# A minibinder against a bacterial helix-turn-helix regulator

The binder covers a largely hydrophobic, mostly helical surface on a bacterial helix-turn-helix transcriptional regulator, reaching from near the target's N-terminus to a long helical stretch later in the chain. The structures and every effect on binding described here come from computer prediction, and none has been measured.

The target: MAIFQKLASGPIAVNELARQLPVSRPAVSQHLRVLKDAGLVTDMKEGTRRLYQLDPEGVARLRAHFDQMWTKALTAFKDAAEKPTTGEKHGQPSRTRTKRL

The starting binder, 93 residues long: SSDAEIVRILIRASRESEAAKEAIGSLFAFILPKAFVDSLLSLLDSMQDAYLKLSPPIREDLIELLEIAIVFAEAQGNDDKVRKLESYIKALQ

Here is the predicted structure of the unmutated complex.
């Protein structure tokens, strides 16, 4: 059971997370601290409790970061595959080193 | 940028305990496409030797994607994919 599915459903307190998940309360608190330090969850006070929820802006930034890295890699691959340098360069010390197949 | 630093923090945290690894793997499963690992492997497999021509900044980004994919695959218990991803990191370094 992923803690993120519970956080995505709305604000929830640490004790409620620990009751709903097969994990100890210290483990839940450790997860929330890592995620909060990374800007992926926020907390707010509600009376005597502290509620945690996903930070949609932080999640969106992380998704955009992954999408950007992916797009750069795909573009770089297309550029390398489409250049006239398919195969090996002929006769130069800078020729692409061909290893055992 | 601050987003790349966040990813680095998450990857480092995933190596510090099994509980952190599971939490961060669940995060990646939540925000990444389900086919992320397979898509990355398919891309790299289709490159054959072309990934050796990538510029250093692009190689760094690709290594970061591979590190993310390893955490994701580990959380899924897919040891074969972890080994293959690790071999690509070695080849790019």
């Amino acid at each position: 059971m992923a803690i993120f599915q519970k956080l995505a459903s709305g604000p929830i307190a640490v004790n409620e997370l620990a009751r709903q998940l097969p994990v100890s309360r210290p483990a839940v608190s450790q997860h929330l601290r890592v995620l909060k330090d990374a800007g992926l969850v926020t907390d707010m006070k509600e009376g005597t409790r502290r509620l945690y929820q996903l930070d949609p802006e932080g999640v969106a930034r992380l998704r955009a970061h992954f999408d950007q890295m992916w797009t750069k890699a795909l573009t770089a691959f297309k550029d390398a595959a489409e250049k006239p340098t398919t195969g090996e360069k002929h006769g130069q010390p800078s020729r692409t080193r061909t290893k055992r197949l | 940028s601050s987003d790349a630093e966040i990813v680095r923090i998450l990857i480092r945290a995933s190596r510090e305990s099994e509980a952190a690894k599971e939490a961060i793997g669940s995060l990646f499963a939540f925000i990444l496409p389900k086919a992320f690992v397979d898509s990355l492997l398919s891309l790299l497999d289709s490159m054959q030797d072309a990934y050796l021509k990538l510029s250093p900044p692009i190689r760094e980004d690709l290594i970061e994607l591979l590190e993310i994919a390893i955490v994701f695959a580990e959380a899924q218990g897919n040891d074969d994919k972890v080994r293959k991803l690790e071999s690509y990191i070695k080849a790019l370094q």

Each mutant is made from the running best, initially this design, and compared with it. Substitutions are always in the binder and come in pairs, so their separate effects are uncertain.

## Helices 1 and 2 and the following loop

In binder helix 2, Leu27 rests on target Phe4 and Leu40, while Ile31 lies against target Leu62, Arg63 and Phe66, with a backbone hydrogen bond to Arg63. Is it true that L27W with I31Y would impair recognition? True, by prediction, and the mutant has no reliable docked position. Two large rings may crowd this patch.

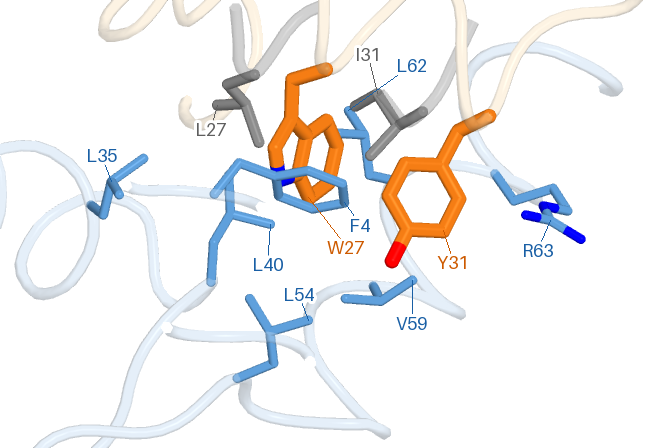
L27W and I31Y near target Phe4, Leu40, Leu62 and Arg63, with old side chains gray, new ones orange and target residues blue. These views use one predicted model apiece and draw its polar contacts as dashes; the text counts only contacts that most of the models share.

Binder Asp3, in helix 1, forms a salt bridge with target Arg61 and touches His65. Does D3W, with L27R at the Phe4 contact, render the binder less effective? Yes, in the model, which cannot place it with confidence. Losing an ion pair and putting a charge among hydrophobic residues could both contribute.

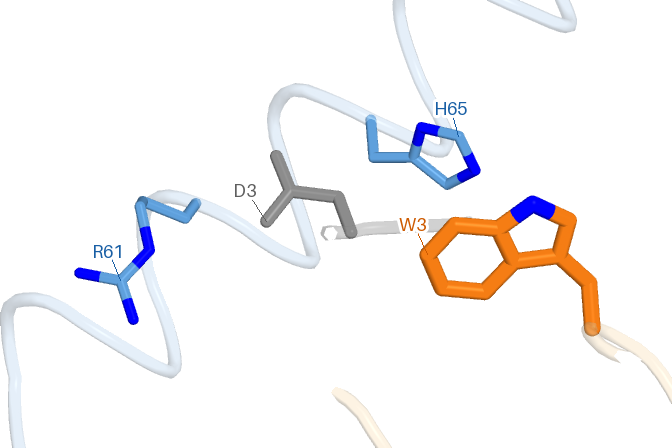
D3W laid onto the earlier design's pose, beside target Arg61 and His65.

In helix 2, binder Ser26 grazes target Ala2 and Phe4, and Phe28 leans on Phe66. Are S26P and F28M likely to make the binder stickier? No, it is predicted to be less sticky, with its placement uncertain. Proline may distort the helix, and methionine gives up an aromatic contact.

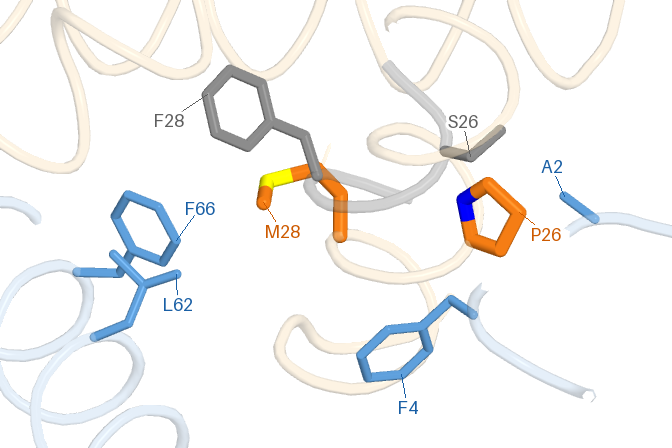
S26P and F28M near target Ala2, Phe4, Leu62 and Phe66.

Binder Leu32, in the loop, also touches target Phe66. Suppose L32Q, with D3L at the Arg61 salt bridge, is said to impair recognition. True? True, as computed, and no dependable pose emerges. Polar glutamine may cover the ring poorly, and leucine cannot form an ion pair. The starting design remains the running best.

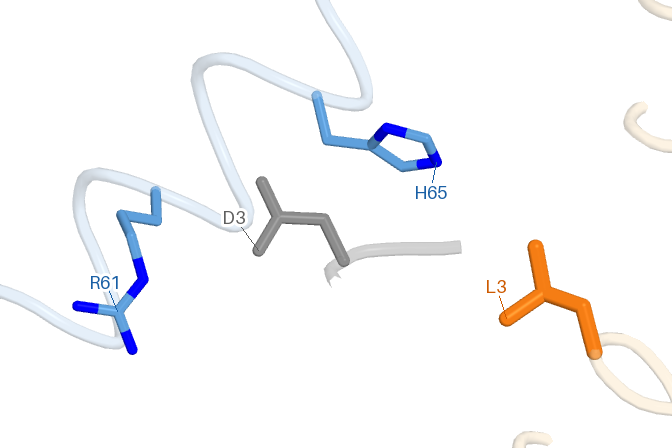
D3L laid onto the earlier design's pose, beside target Arg61 and His65.

## The edges of the interface

Binder Ala20, in helix 2, brushes target His31, and Ala50, in helix 3, meets Ala80. Do A20N and A50Y render the binder less effective? No, it is predicted to be more effective, and both carry forward. Asn20 still only brushes His31, Tyr50 keeps Ala80, and binder Leu62 gains target Ala73. Tyrosine plausibly covers more surface beside the small target alanine.

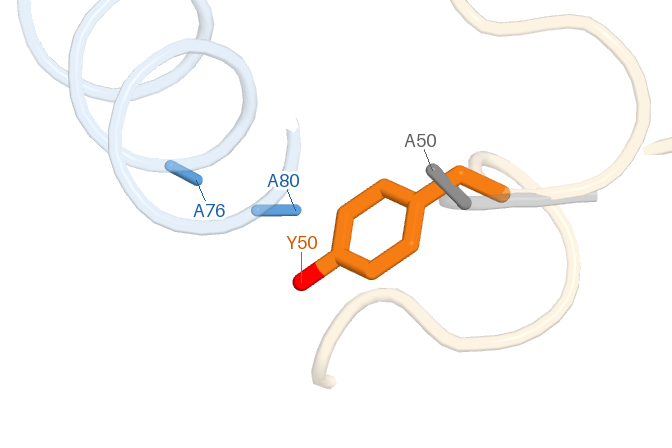
A50Y beside target Ala76 and Ala80.

In the running best, binder Asp3 touches target His65, and Ala4 just reaches it. Are D3Y and A4V likely to make the binder stickier? No, the prediction is less sticky, with no trustworthy placement. Extra bulk may fit poorly here, though no contacts are available to show it.

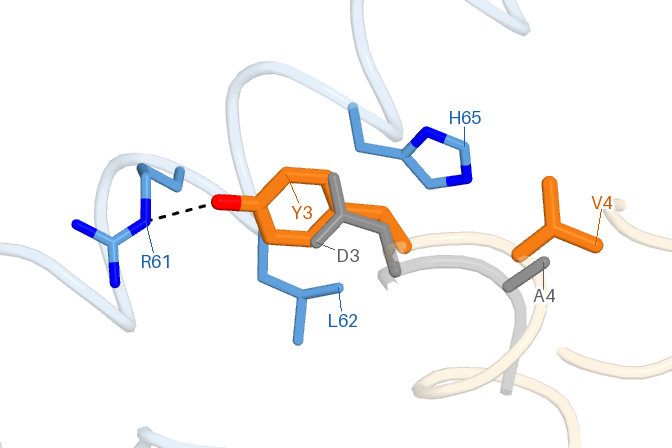
D3Y and A4V near target Arg61, Leu62 and His65.

Binder Ala13, in helix 1, touches target Val34, while Pro57, in helix 4, has no lasting partner. Would it be true to say that A13K with P57D impairs recognition? Not true; predicted recognition improves, and this mutant becomes the running best. Lys13 keeps Val34 and Asp57 has no steady contact, so the contacts leave the gain unexplained.

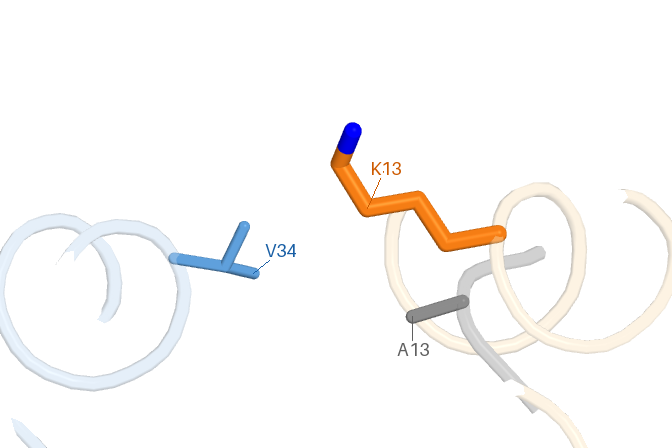
A13K beside target Val34.

## The hydrophobic patches around target Phe4, Phe66 and Trp70

Binder Leu27 still lies on target Phe4 and Leu40, and Phe28 on Phe66. Do L27Y and F28W render the binder less effective? Yes, according to the model. Both keep their partners, Trp28 adds target Leu62, and binder Asp61 gains Met69. But binder Ala23 loses target His31 and binder Leu65 loses Trp70, suggesting that the larger rings shift the fit.

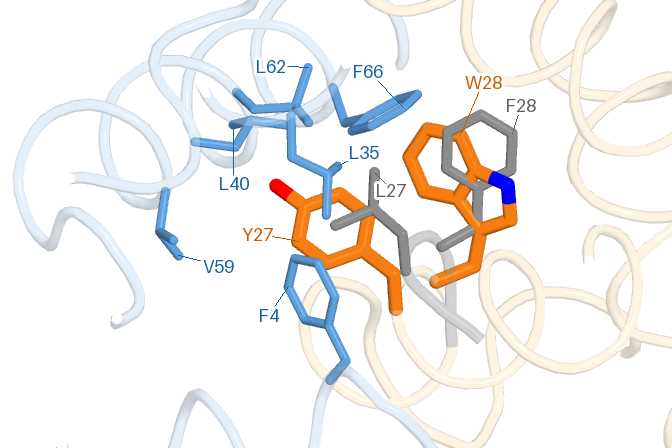
L27Y and F28W among target Phe4, Leu40, Leu62 and Phe66.

Binder Phe30, in helix 2, contacts target Phe4 and Leu54 and makes a backbone hydrogen bond to Arg63. Is F30Q, with L27V at the neighbouring contact, likely to make the binder stickier? No, it is expected to be less sticky. Val27 retains leucine's partners, but the new glutamine keeps only Phe4, probably a poor replacement for a ring on this nonpolar surface.

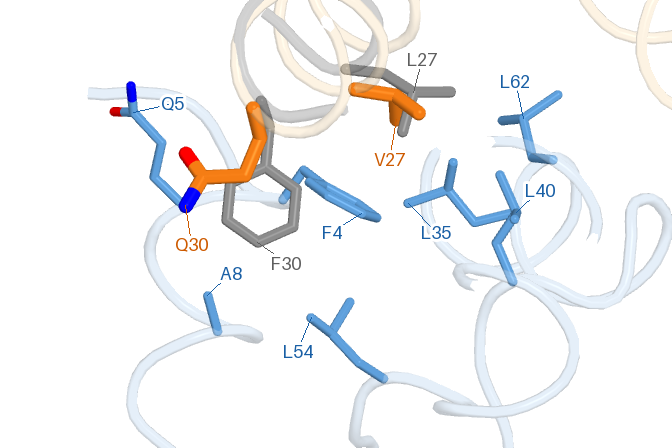
F30Q and L27V near target Phe4, Leu40 and Leu54.

Binder Leu54, in a loop, touches target Ala76, and Leu65, in helix 4, spans Met69 and Trp70. Someone claims that L54M with L65I would impair recognition. True? True, in the prediction. Met54 adds target Phe77 and binder Asp61 now rests on Lys72, but Ile65 loses Trp70. Isoleucine branches closer to the backbone and may not reach that ring.

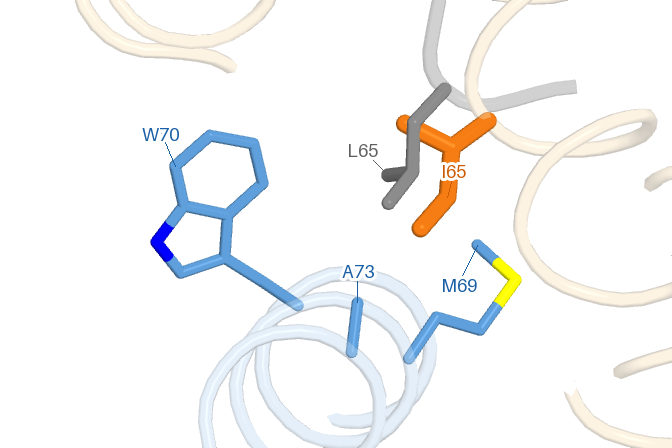
L65I beside target Met69, Trp70 and Ala73.

With binder Asp3 on target His65 and Leu27 on Phe4 and Leu40, does combining D3Y and L27V render the binder less effective? Yes, the computed binding is weaker. Yet Tyr3 keeps His65 and both touches and hydrogen-bonds to Arg61, while Val27 keeps its partners. These contacts do not account for the decline.

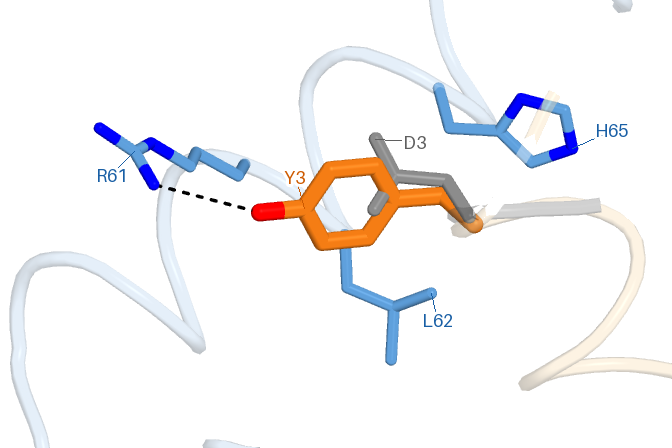
D3Y near target Arg61, Leu62 and His65.

Binder Leu10, in helix 1, skims target Val34 and Leu40, and Leu65 covers Met69 and Trp70. Are L10K and L65D likely to make the binder stickier? No, it is predicted to be far less sticky, and its position is unresolved. Both put charges against nonpolar groups, where shedding water is probably costly. The running best is unchanged.

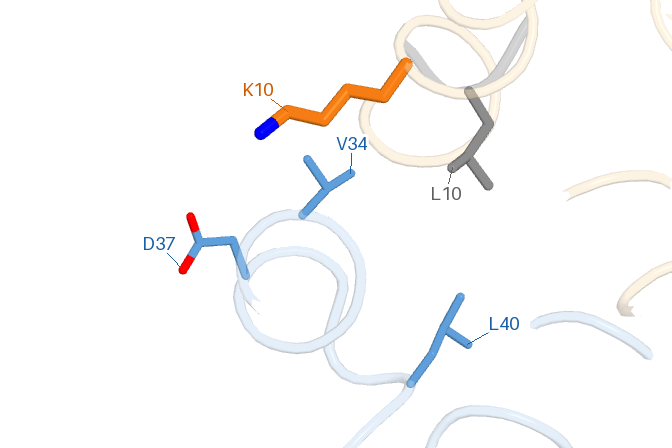
L10K laid onto the earlier design's pose, near target Val34, Asp37 and Leu40.

## The target's Met69 to Phe77 stretch and the Phe4 patch

Binder Ser46, in helix 3, has no steady target contact, and Leu62, in helix 4, touches Ala73. Is it true that S46A with L62M would impair recognition? Not true; modelled recognition improves, and both are kept. Ala46 still lacks a partner, while Met62 reaches target Phe77 as well as Ala73. Methionine's flexible reach may help, as may alanine's preference for helices.

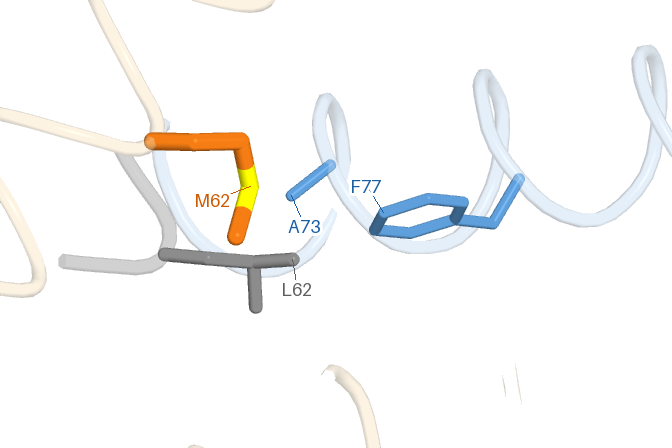
L62M beside target Ala73 and Phe77.

Binder Leu27 now contacts target Phe4, Leu35 and Leu40, and Asp61, in helix 4, forms a salt bridge with Lys72. Do L27A and D61N render the binder less effective? No, more effective by prediction, giving a new running best. Binder Ala27 keeps only Phe4, while Asn61 lies against Met69 and Lys72 and hydrogen-bonds to the Met69 backbone.

Nearby contacts rearrange. Binder Phe30 gains target Ala8 but loses its bond to Arg63, Ile31 trades target Val59 for Leu40, and binder Ala46 takes over from Leu44 at Phe77. Alanine may let helix 2 settle differently, but mutants with the smaller step to valine declined, and Asn61 could be responsible instead.

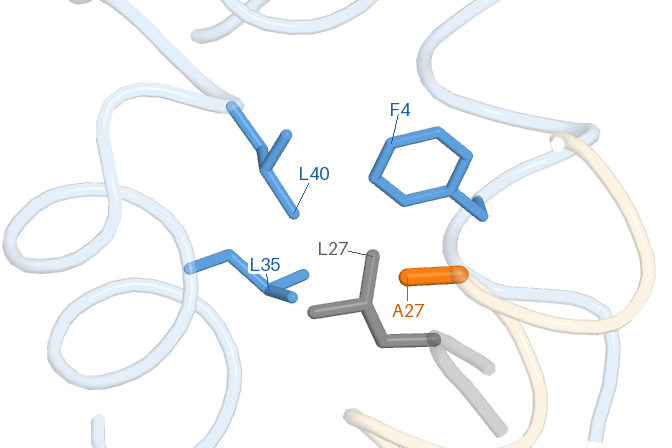
L27A beside target Phe4, Leu35 and Leu40.

Binder Ile31 now sits among target Leu40, Leu62, Arg63 and Phe66, and Ala46 meets Phe77. Are I31Q and A46I likely to make the binder stickier? No, the model makes it far less sticky. Gln31 trades the backbone bond with Arg63 for one to the target Val59 backbone and loses Leu40. Ile46 keeps Phe77, but binder Val7 loses Phe66 and Leu43 loses Trp70. A polar group in a greasy pocket and crowding at Phe77 are both plausible causes.

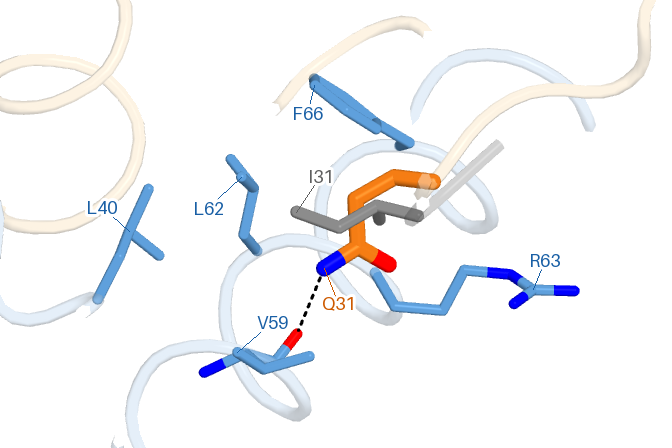
I31Q among target Leu40, Val59, Leu62, Arg63 and Phe66.

## The rim near target Arg61, Val34 and His31

Binder Asp3 pairs with target Arg61 and touches His65, while Ile9, also in helix 1, has no regular partner. Suppose D3L with I9F is said to impair recognition. True? Not true; predicted recognition stays about steady, and neither is kept. Leu3 contacts target Arg61, Leu62 and His65, and Phe9 reaches Val34, Asp37 and Ala38. New packing may offset the lost salt bridge and the lost hydrogen bond from binder Asn20 to target Gln30.

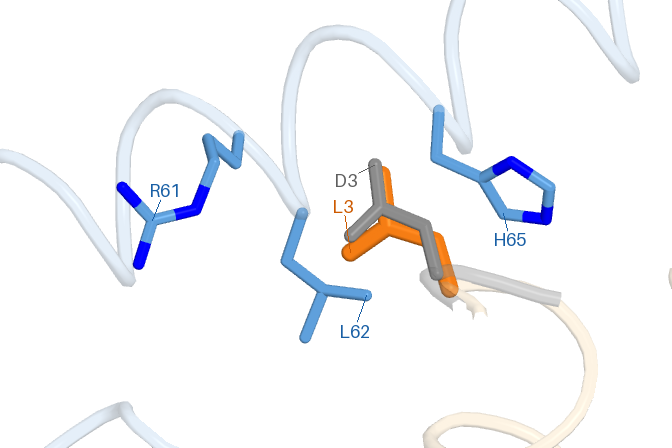
D3L near target Arg61, Leu62 and His65.

In helix 2, binder Ala19 grazes target His31, and Ser26 hydrogen-bonds to the backbone of Met1 and Phe4. Do A19T and S26G render the binder less effective? No, it is computed to be about equally effective, and the running best stands. Thr19 meets target Ala27 and Gln30, Gly26 gives up the hydrogen bonds, and binder Tyr50 loses Phe77. The gains and losses may cancel.

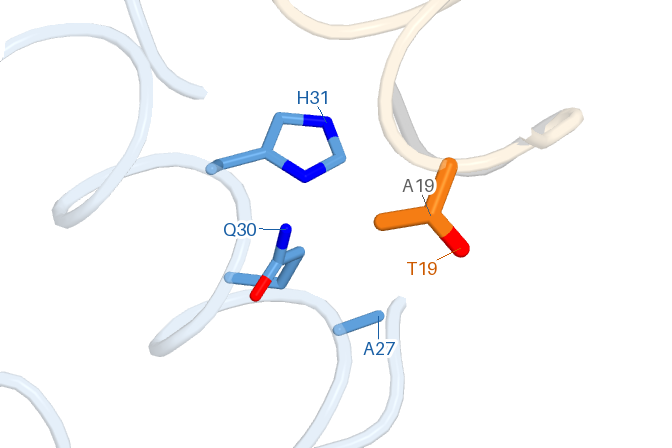
A19T near target Ala27, Gln30 and His31.

## The whole interface

The best design overall carries A13K, A20N, L27A, S46A, A50Y, P57D, D61N and L62M. It is predicted to bind far better than the start, with a confidently modelled interface.

Its sequence: SSDAEIVRILIRKSRESEANKEAIGSAFAFILPKAFVDSLLSLLDAMQDYYLKLSPDIRENMIELLEIAIVFAEAQGNDDKVRKLESYIKALQ

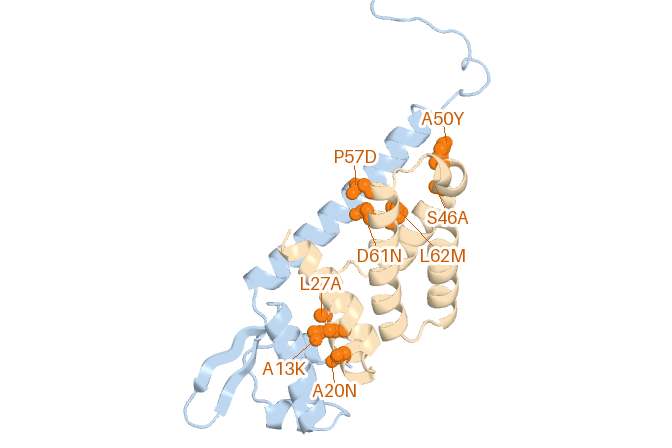
The final complex, with the target pale blue, the binder pale orange and side chains that differ from the start as orange spheres.

What does this target want? The predictions favor a hydrophobic core, with binder Phe30 on target Phe4, Ala8 and Leu54, binder Phe28, Ile31 and Leu32 around Phe66, and binder Leu43 and Leu65 on Trp70. Further along, they favor small Ala46 and aromatic Tyr50 at target Phe77, and Met62 at Ala73. Binder position 27 fares best as alanine, paired with Asn61.

Polar partners in the favored design include binder Asn20 with target Gln30, Asp57 with Lys72, and Asn61 with the Met69 backbone. Binder Asp3 pairs with Arg61, though that salt bridge appears dispensable alongside Phe9. With the caution that every substitution had a partner, the predictions argue against large rings at binder positions 27 and 31, proline within helix 2, and charged or polar side chains at the hydrophobic positions 10, 27, 30, 31, 32 and 65.